# Binder notes: the basic, strand-edged face of an LTD domain-containing protein

The target is an LTD domain-containing protein from a marine sediment metagenome. Its binding site poses a mixed chemical problem. Exposed strands offer greasy and aromatic side chains, but lysines and arginines surround them, with only a few acidic residues in between. A binder has to cover the greasy patches without piling up positive charge of its own. Every structure and every verdict on binding here is computed; nothing has been measured.

Target sequence: MDITKFLALWGAIFSTIAITWNIFRDVNDKGKLKIDAMIGEMVPDHTDKDYLVITITNIGRRPVLVKGWGGMKKKNVKGARGIYIIPRGLPRMLKEGEYHMEFTEDLSIISPELEKIHVWDSTGKEWKVSKKNLKCLFKDVQKINPDKNE

Starting binder, a 71-residue minibinder: GDYFFRFEDDDGKNIKVFDEDGNLLYELDSSGSSSFSSSLSSEEREELLEKVRDARRFQRRQIRRRRRRRQ

## The starting interface

The binder meets the target with strand 1 near its N-terminus and with one long helix. In the starting model, the binder's Phe5 and Phe7 pair through their backbones with the target's Tyr84 and with Arg81 and Gly82. On the helix, Phe58 packs against Tyr84, His118, Trp120 and Glu126, while Asp54 forms a salt bridge with Lys67. Arg65 and Arg66 reach the acidic Glu126 and Glu115.

## The helix and the middle of strand 1

The Glu47Leu/Arg69His design changes two helix positions. Glu47 makes only light contact with the target's Arg88, and Arg69 has no lasting partner. Predicted binding of the target after Glu47Leu/Arg69His deteriorates sharply, so the working design stays as it is. The model settles on no reliable placement for the variant. Loss of a negative charge near Arg88 may contribute, though such a light contact hardly explains so large a drop.

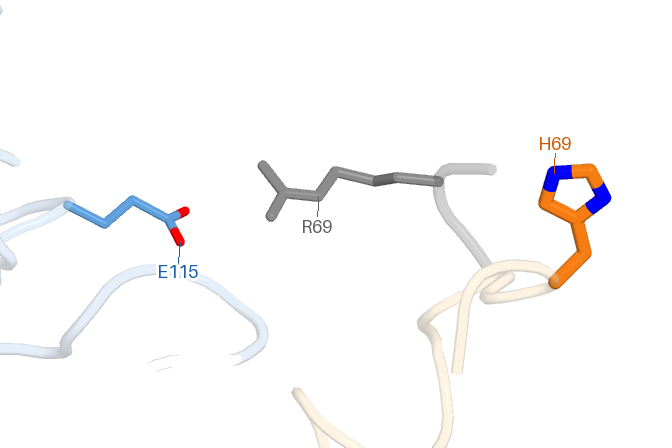
Close-up of Arg69His laid onto the earlier design's pose, with the old side chain in gray, the new one in orange and the target's Glu115 in blue. These views use one predicted model apiece and draw its polar contacts as dashes; the text follows the consensus of the predictions, so the two can differ.

The next design is Phe5Trp/Glu47Arg. Phe5 pairs with Tyr84 through its backbone and packs on Tyr84 and Ile86; Glu47 again sits lightly against Arg88. Per the run, Phe5Trp/Glu47Arg appears to compromise predicted binding badly, and the change is dropped. No trustworthy new contacts emerge. Arg47 would put like charges together at Arg88, a likely part of the problem.

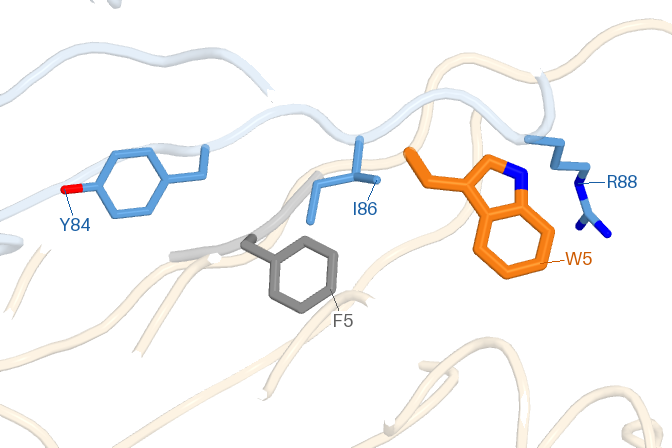
Close-up of Phe5Trp laid onto the earlier design's pose, with the target's Tyr84, Ile86 and Arg88.

Phe5Leu/Lys51Met revisits strand position 5 and adds a helix change. Phe5 has the contacts just described, while Lys51 packs on Ile86 and its side chain hydrogen-bonds to the backbone of Leu90. Evaluated for its effect on binding, the pair gets an unfavorable predicted call, of plain rather than large size. The working design stands. The new pose is too uncertain to read, but Met cannot replace the hydrogen bond from Lys51, which may matter.

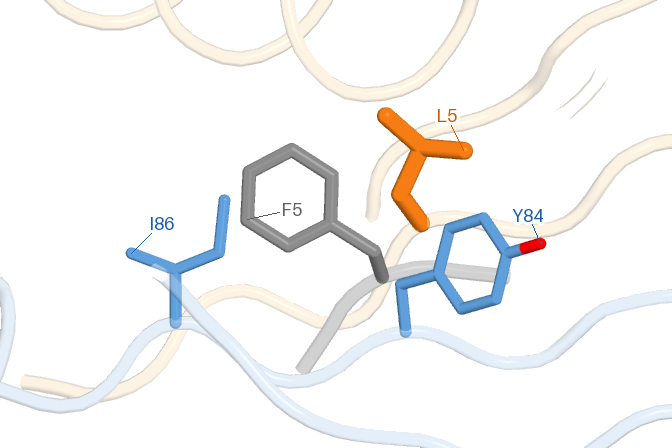
Close-up of Phe5Leu with the target's Tyr84 and Ile86.

## Strand 1 and the helix face beside it

Phe4His/Gln59Glu changes one residue on each element. Phe4 packs on the target's Ile85 and Thr104; Gln59 packs on Tyr84 and hydrogen-bonds to it. Predicted affinity after Phe4His/Gln59Glu stands far below that of the working design, which is kept. The variant has no dependable pose. One possible reason is that Glu59 sets a full charge against the uncharged Tyr84, where Gln was neutral.

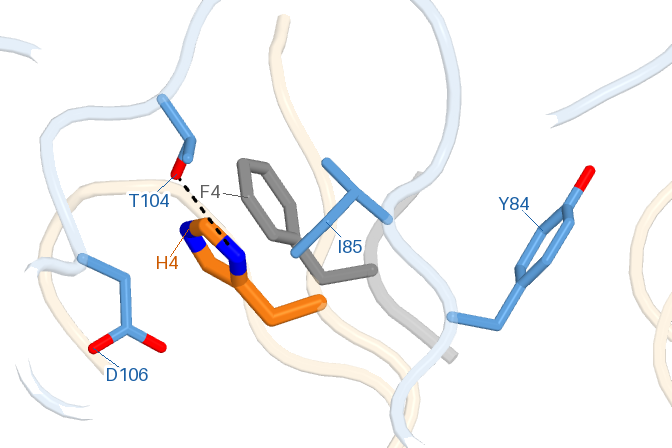
Close-up of Phe4His with the target's Tyr84, Ile85, Thr104 and Asp106.

Phe4Ser/Phe7Ile stays within the strand. Phe4 covers Ile85 and Thr104, and Phe7 pairs with Arg81 and Gly82 through its backbone while its ring packs on Tyr84. The Phe4Ser/Phe7Ile variant loses a great deal of predicted affinity and is not carried forward. Its contacts cannot be read with confidence. Ile7 lacks the aromatic ring that Phe7 sets against Tyr84, which probably hurts.

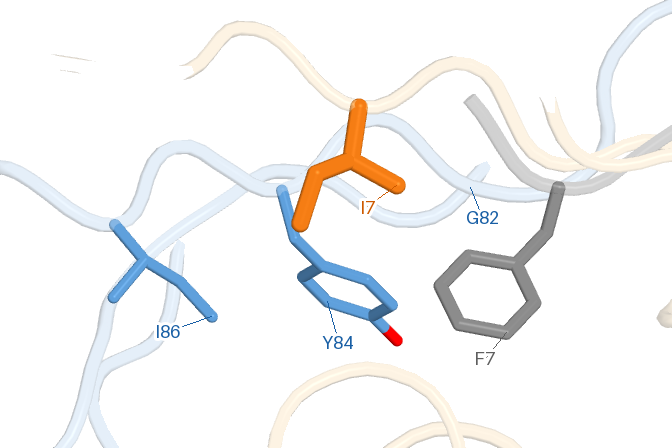
Close-up of Phe7Ile laid onto the earlier design's pose, with the target's Gly82, Tyr84 and Ile86.

Gln62Glu is a single change on the helix. Gln62 packs on Met72 and His118 and hydrogen-bonds to Lys116. The Gln62Glu variant may well bind the target much less tightly than the working design, by prediction, and the working design is unchanged. No firm pose comes back. The known contacts do not explain this, since Lys116 might be expected to welcome a negative charge; repulsion from Glu126, also in this region, is only a possibility.

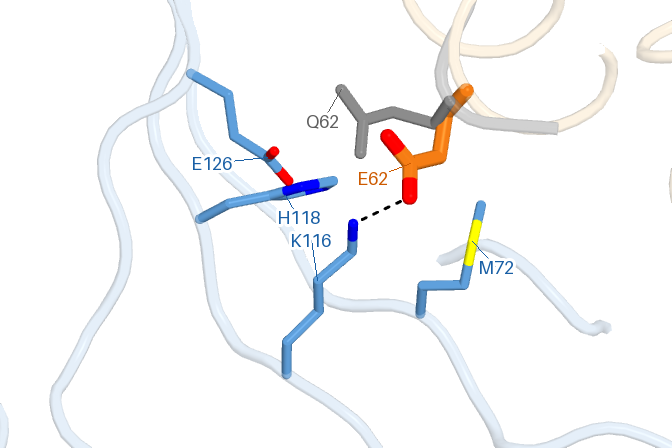
Close-up of Gln62Glu with the target's Met72, Lys116, His118 and Glu126.

Phe7Met/Glu8Lys covers the end of the strand and the start of the loop. Phe7 has its backbone pairing and its packing on Tyr84; Glu8 lightly brushes Gly79 and Ala80. Predicted binding after Phe7Met/Glu8Lys deteriorates by a wide margin, and neither change is kept. The model offers no secure placement. Lys8 brings positive charge to a stretch that already holds Lys78 and Arg81, so repulsion is a reasonable suspicion.

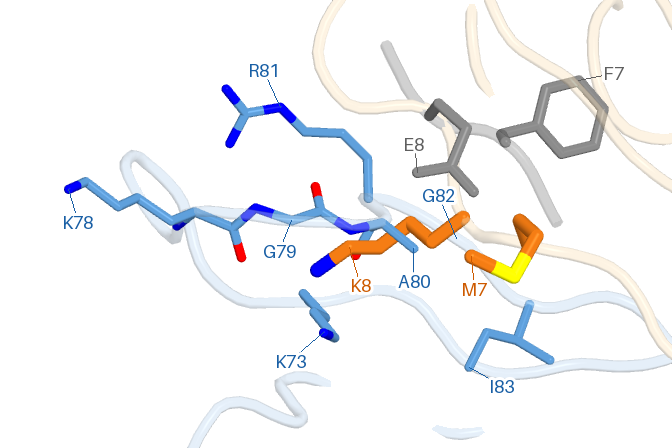
Close-up of Phe7Met and Glu8Lys laid onto the earlier design's pose, with the target's Lys73, Lys78, Gly79, Ala80, Arg81, Gly82 and Ile83.

Phe4Leu/Arg6Leu puts two leucines into the strand. Phe4 packs on Ile85 and Thr104, and Arg6 has slight contact with Ala80 and Gly82. Per the run, Phe4Leu/Arg6Leu appears to compromise predicted binding severely, leaving the working design in place. With no clear pose, the contacts do not say why: Leu4 is still greasy, and Arg6 had little to lose.

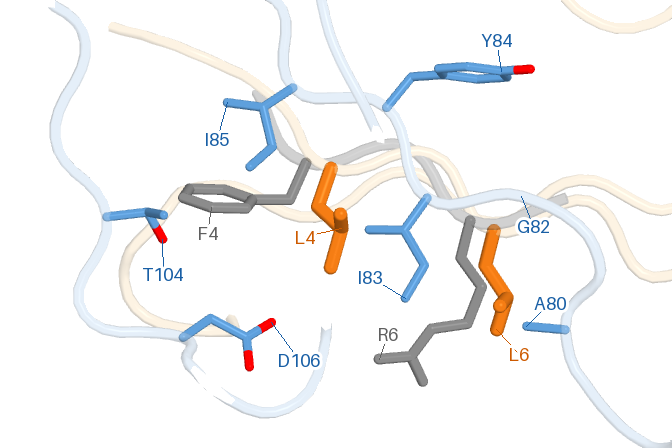
Close-up of Phe4Leu and Arg6Leu laid onto the earlier design's pose, with the target's Ala80, Gly82, Ile83, Tyr84, Ile85, Thr104 and Asp106.

## The N-terminus and the outer helix

Asp2Pro/Phe5Ile alters the N-terminal loop and the strand. Asp2 packs on Ile85 and Pro87 but lies close to the like-charged Glu102; Phe5 pairs with Tyr84 and packs on Tyr84 and Ile86. Evaluated for its effect on binding, Asp2Pro/Phe5Ile gets a favorable predicted call, a plain gain, and becomes the working design. Pro2 keeps the contact with Pro87, and Ile5 keeps all those of Phe5. Some N-terminal hydrogen bonds to Arg88 disappear. Relief of the repulsion at Glu102 may help, but the two changes are not separated.

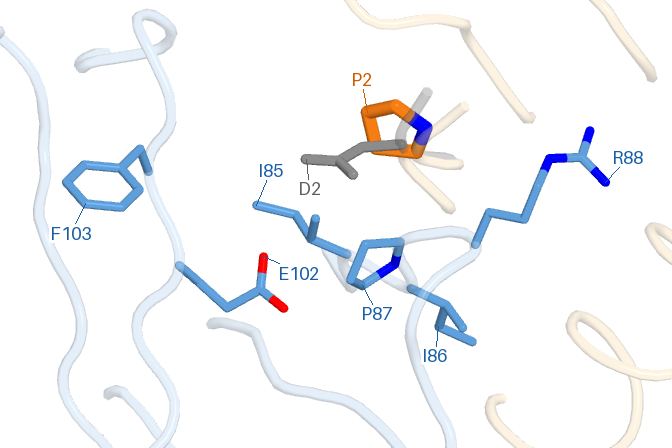
Close-up of Asp2Pro with the target's Ile85, Ile86, Pro87, Arg88, Glu102 and Phe103.

Arg65Asn is a single change on the helix, at a residue that forms a salt bridge with the target's Glu126. Predicted affinity after Arg65Asn stands level with that of the working design, which stays as it is. Asn65 has no steady contact, but the binder's Arg69 gains a salt bridge with Glu115. That new charge pair may offset the lost one.

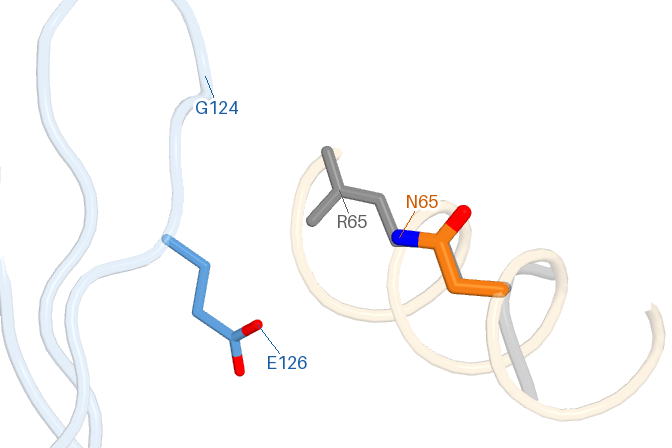
Close-up of Arg65Asn with the target's Gly124 and Glu126.

Glu44Lys/Glu47Val changes two helix residues, neither with a steady partner in the working design. The Glu44Lys/Glu47Val variant loses much of its predicted affinity, and both changes are dropped. Its pose is unreliable. Both remove negative charge from a binder facing a largely basic surface, a plausible cost, although no direct contact accounts for its size.

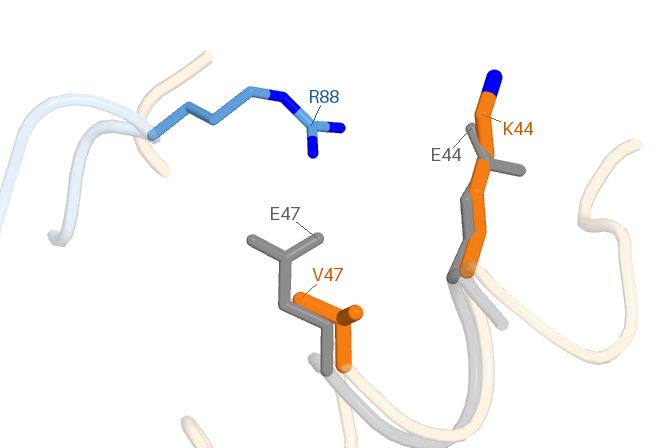
Close-up of Glu47Val and Glu44Lys laid onto the earlier design's pose, with the target's Arg88.

## Positions 4 and 59

Phe4Arg/Gln59Tyr returns to both positions. In the working design, Phe4 packs on Ile85 and Gln59 on Tyr84. The Phe4Arg/Gln59Tyr variant may well bind the target far more tightly than the working design, by prediction, and replaces it. Arg4 forms a salt bridge with the target's Asp106, while Tyr59 packs on Met72, Arg81 and Tyr84. The new charge pair and the broader aromatic contact probably both suit the site, but this design cannot divide the credit.

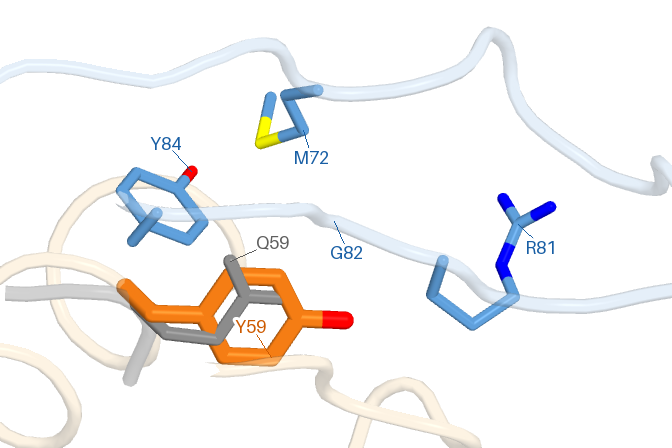
Close-up of Gln59Tyr with the target's Met72, Arg81, Gly82 and Tyr84.

Glu8Gln/Tyr59Gln changes the loop and the helix together. Glu8 lightly touches Gly79, Ala80 and Arg81; Tyr59 packs on Met72, Arg81 and Tyr84. Predicted binding after Glu8Gln/Tyr59Gln deteriorates plainly, so the working design keeps Glu8 and Tyr59. Gln59 holds on to Tyr84, with a hydrogen bond, but loses Met72 and Arg81; Gln8 packs on Ala80. The smaller reach of Gln59 is a likely factor.

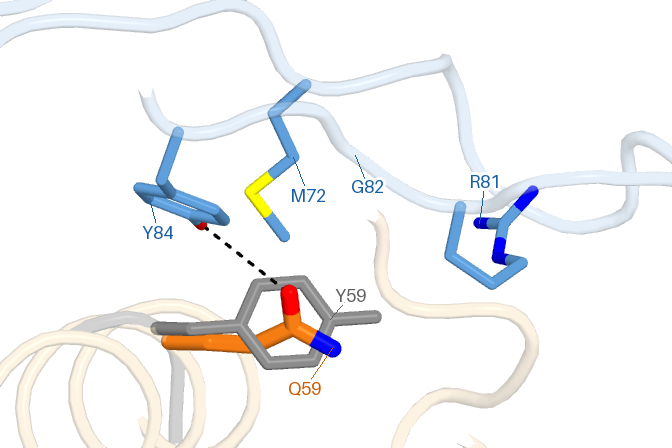
Close-up of Tyr59Gln with the target's Met72, Arg81, Gly82 and Tyr84.

## Strand 1 and the loop that follows

Arg6Glu is a single change in the strand, where Arg6 packs on the target's Ala80 and Ile83. Per the run, Arg6Glu appears to boost predicted binding plainly, and it joins the working design. Glu6 keeps both contacts. Nearby, Arg4 now also packs on Ile83, Glu8 on Gly79 and Tyr59 on Gly82, though Ile5 loses its packing on Tyr84. Swapping positive for negative charge on this basic face is the likely benefit.

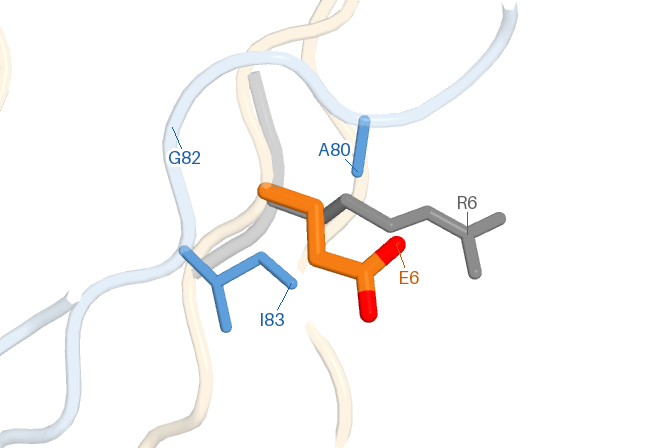
Close-up of Arg6Glu with the target's Ala80, Gly82 and Ile83.

Arg4Phe/Tyr59Met changes strand and helix at once. Arg4 packs on Ile83 and Ile85 and pairs with Asp106; Tyr59 packs on Gly82 and Tyr84. Evaluated for its effect on binding, Arg4Phe/Tyr59Met gets a strongly unfavorable predicted call, and the working design is retained. Phe4 keeps only Ile85 and Met59 only Tyr84. Loss of the charge pair with Asp106 probably contributes, though Met59 may share the blame.

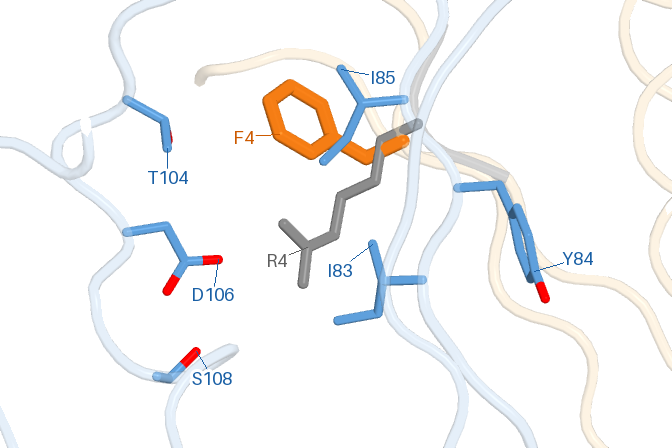
Close-up of Arg4Phe with the target's Ile83, Tyr84, Ile85, Thr104, Asp106 and Ser108.

Asp9Val is a single loop change at a residue that just grazes the target's Arg81. Predicted affinity after Asp9Val stands far below that of the working design, so Asp9 stays. Val9 does pack on Arg81, but Pro2 loses Pro87 and Glu6 loses Ala80 and Ile83. Giving up a negative charge beside Arg81 is a likely cost, though it may not explain the whole drop.

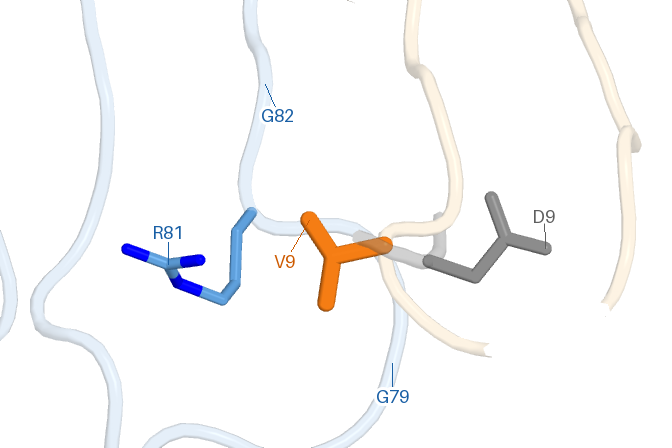
Close-up of Asp9Val with the target's Gly79, Arg81 and Gly82.

## The finished complex

The overall best is the Arg6Glu design, which carries Asp2Pro, Phe4Arg, Phe5Ile, Arg6Glu and Gln59Tyr. Its binding is predicted to be far stronger than that of the starting design, and its modelled interface is confident.

Final binder sequence: GPYRIEFEDDDGKNIKVFDEDGNLLYELDSSGSSSFSSSLSSEEREELLEKVRDARRFYRRQIRRRRRRRQ

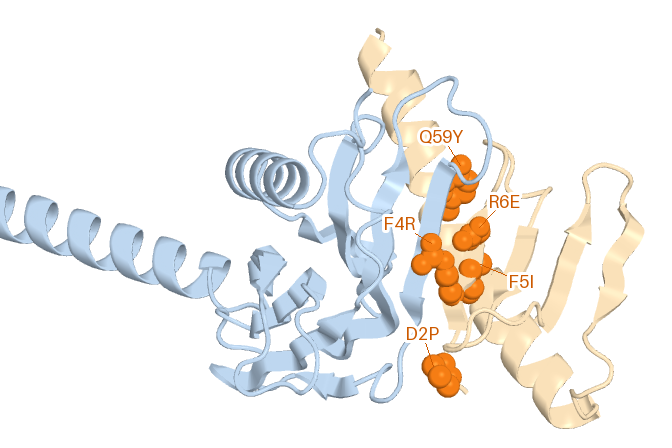
The whole final complex, with the target in pale blue, the binder in pale orange and the side chains that differ from the start as orange spheres.

## What this target wants from a binder

The predictions favor a strand that pairs with the target's Arg81 to Ile86 stretch and carries mixed chemistry. Position 4 favors Arg, which can reach Asp106; His, Ser, Leu and Phe all fare worse there, though always alongside a second change. Position 5 accepts Ile, while Trp and Leu appear only in losing pairs. Position 6 favors Glu over Arg, a result that stands on its own. Phe7 is best kept for its ring against Tyr84, with the caution that Ile and Met were both tried in company.

Near Arg81, negative charge looks valuable. Replacing Asp9 alone is costly, and both designs that replace Glu8 lose. Asp10, never varied, forms a salt bridge with Arg81.

On the helix, position 59 favors a broad aromatic such as Tyr over Gln, Glu or Met, although no design isolates it. Gln62 should stay neutral, since Glu alone is predicted to do much worse. Phe58, Asp54 and Arg66 anchor the modelled contacts with Trp120, Lys67 and Glu115 but remain untested. Arg65 looks replaceable. Glu47 is best left alone, as Leu, Arg and Val all sit in losing pairs.

The main thing to avoid is added positive charge away from the target's few acidic residues. Arginine pays at position 4, where Asp106 can answer it; elsewhere on this basic face, the predictions lean toward acidic or neutral side chains.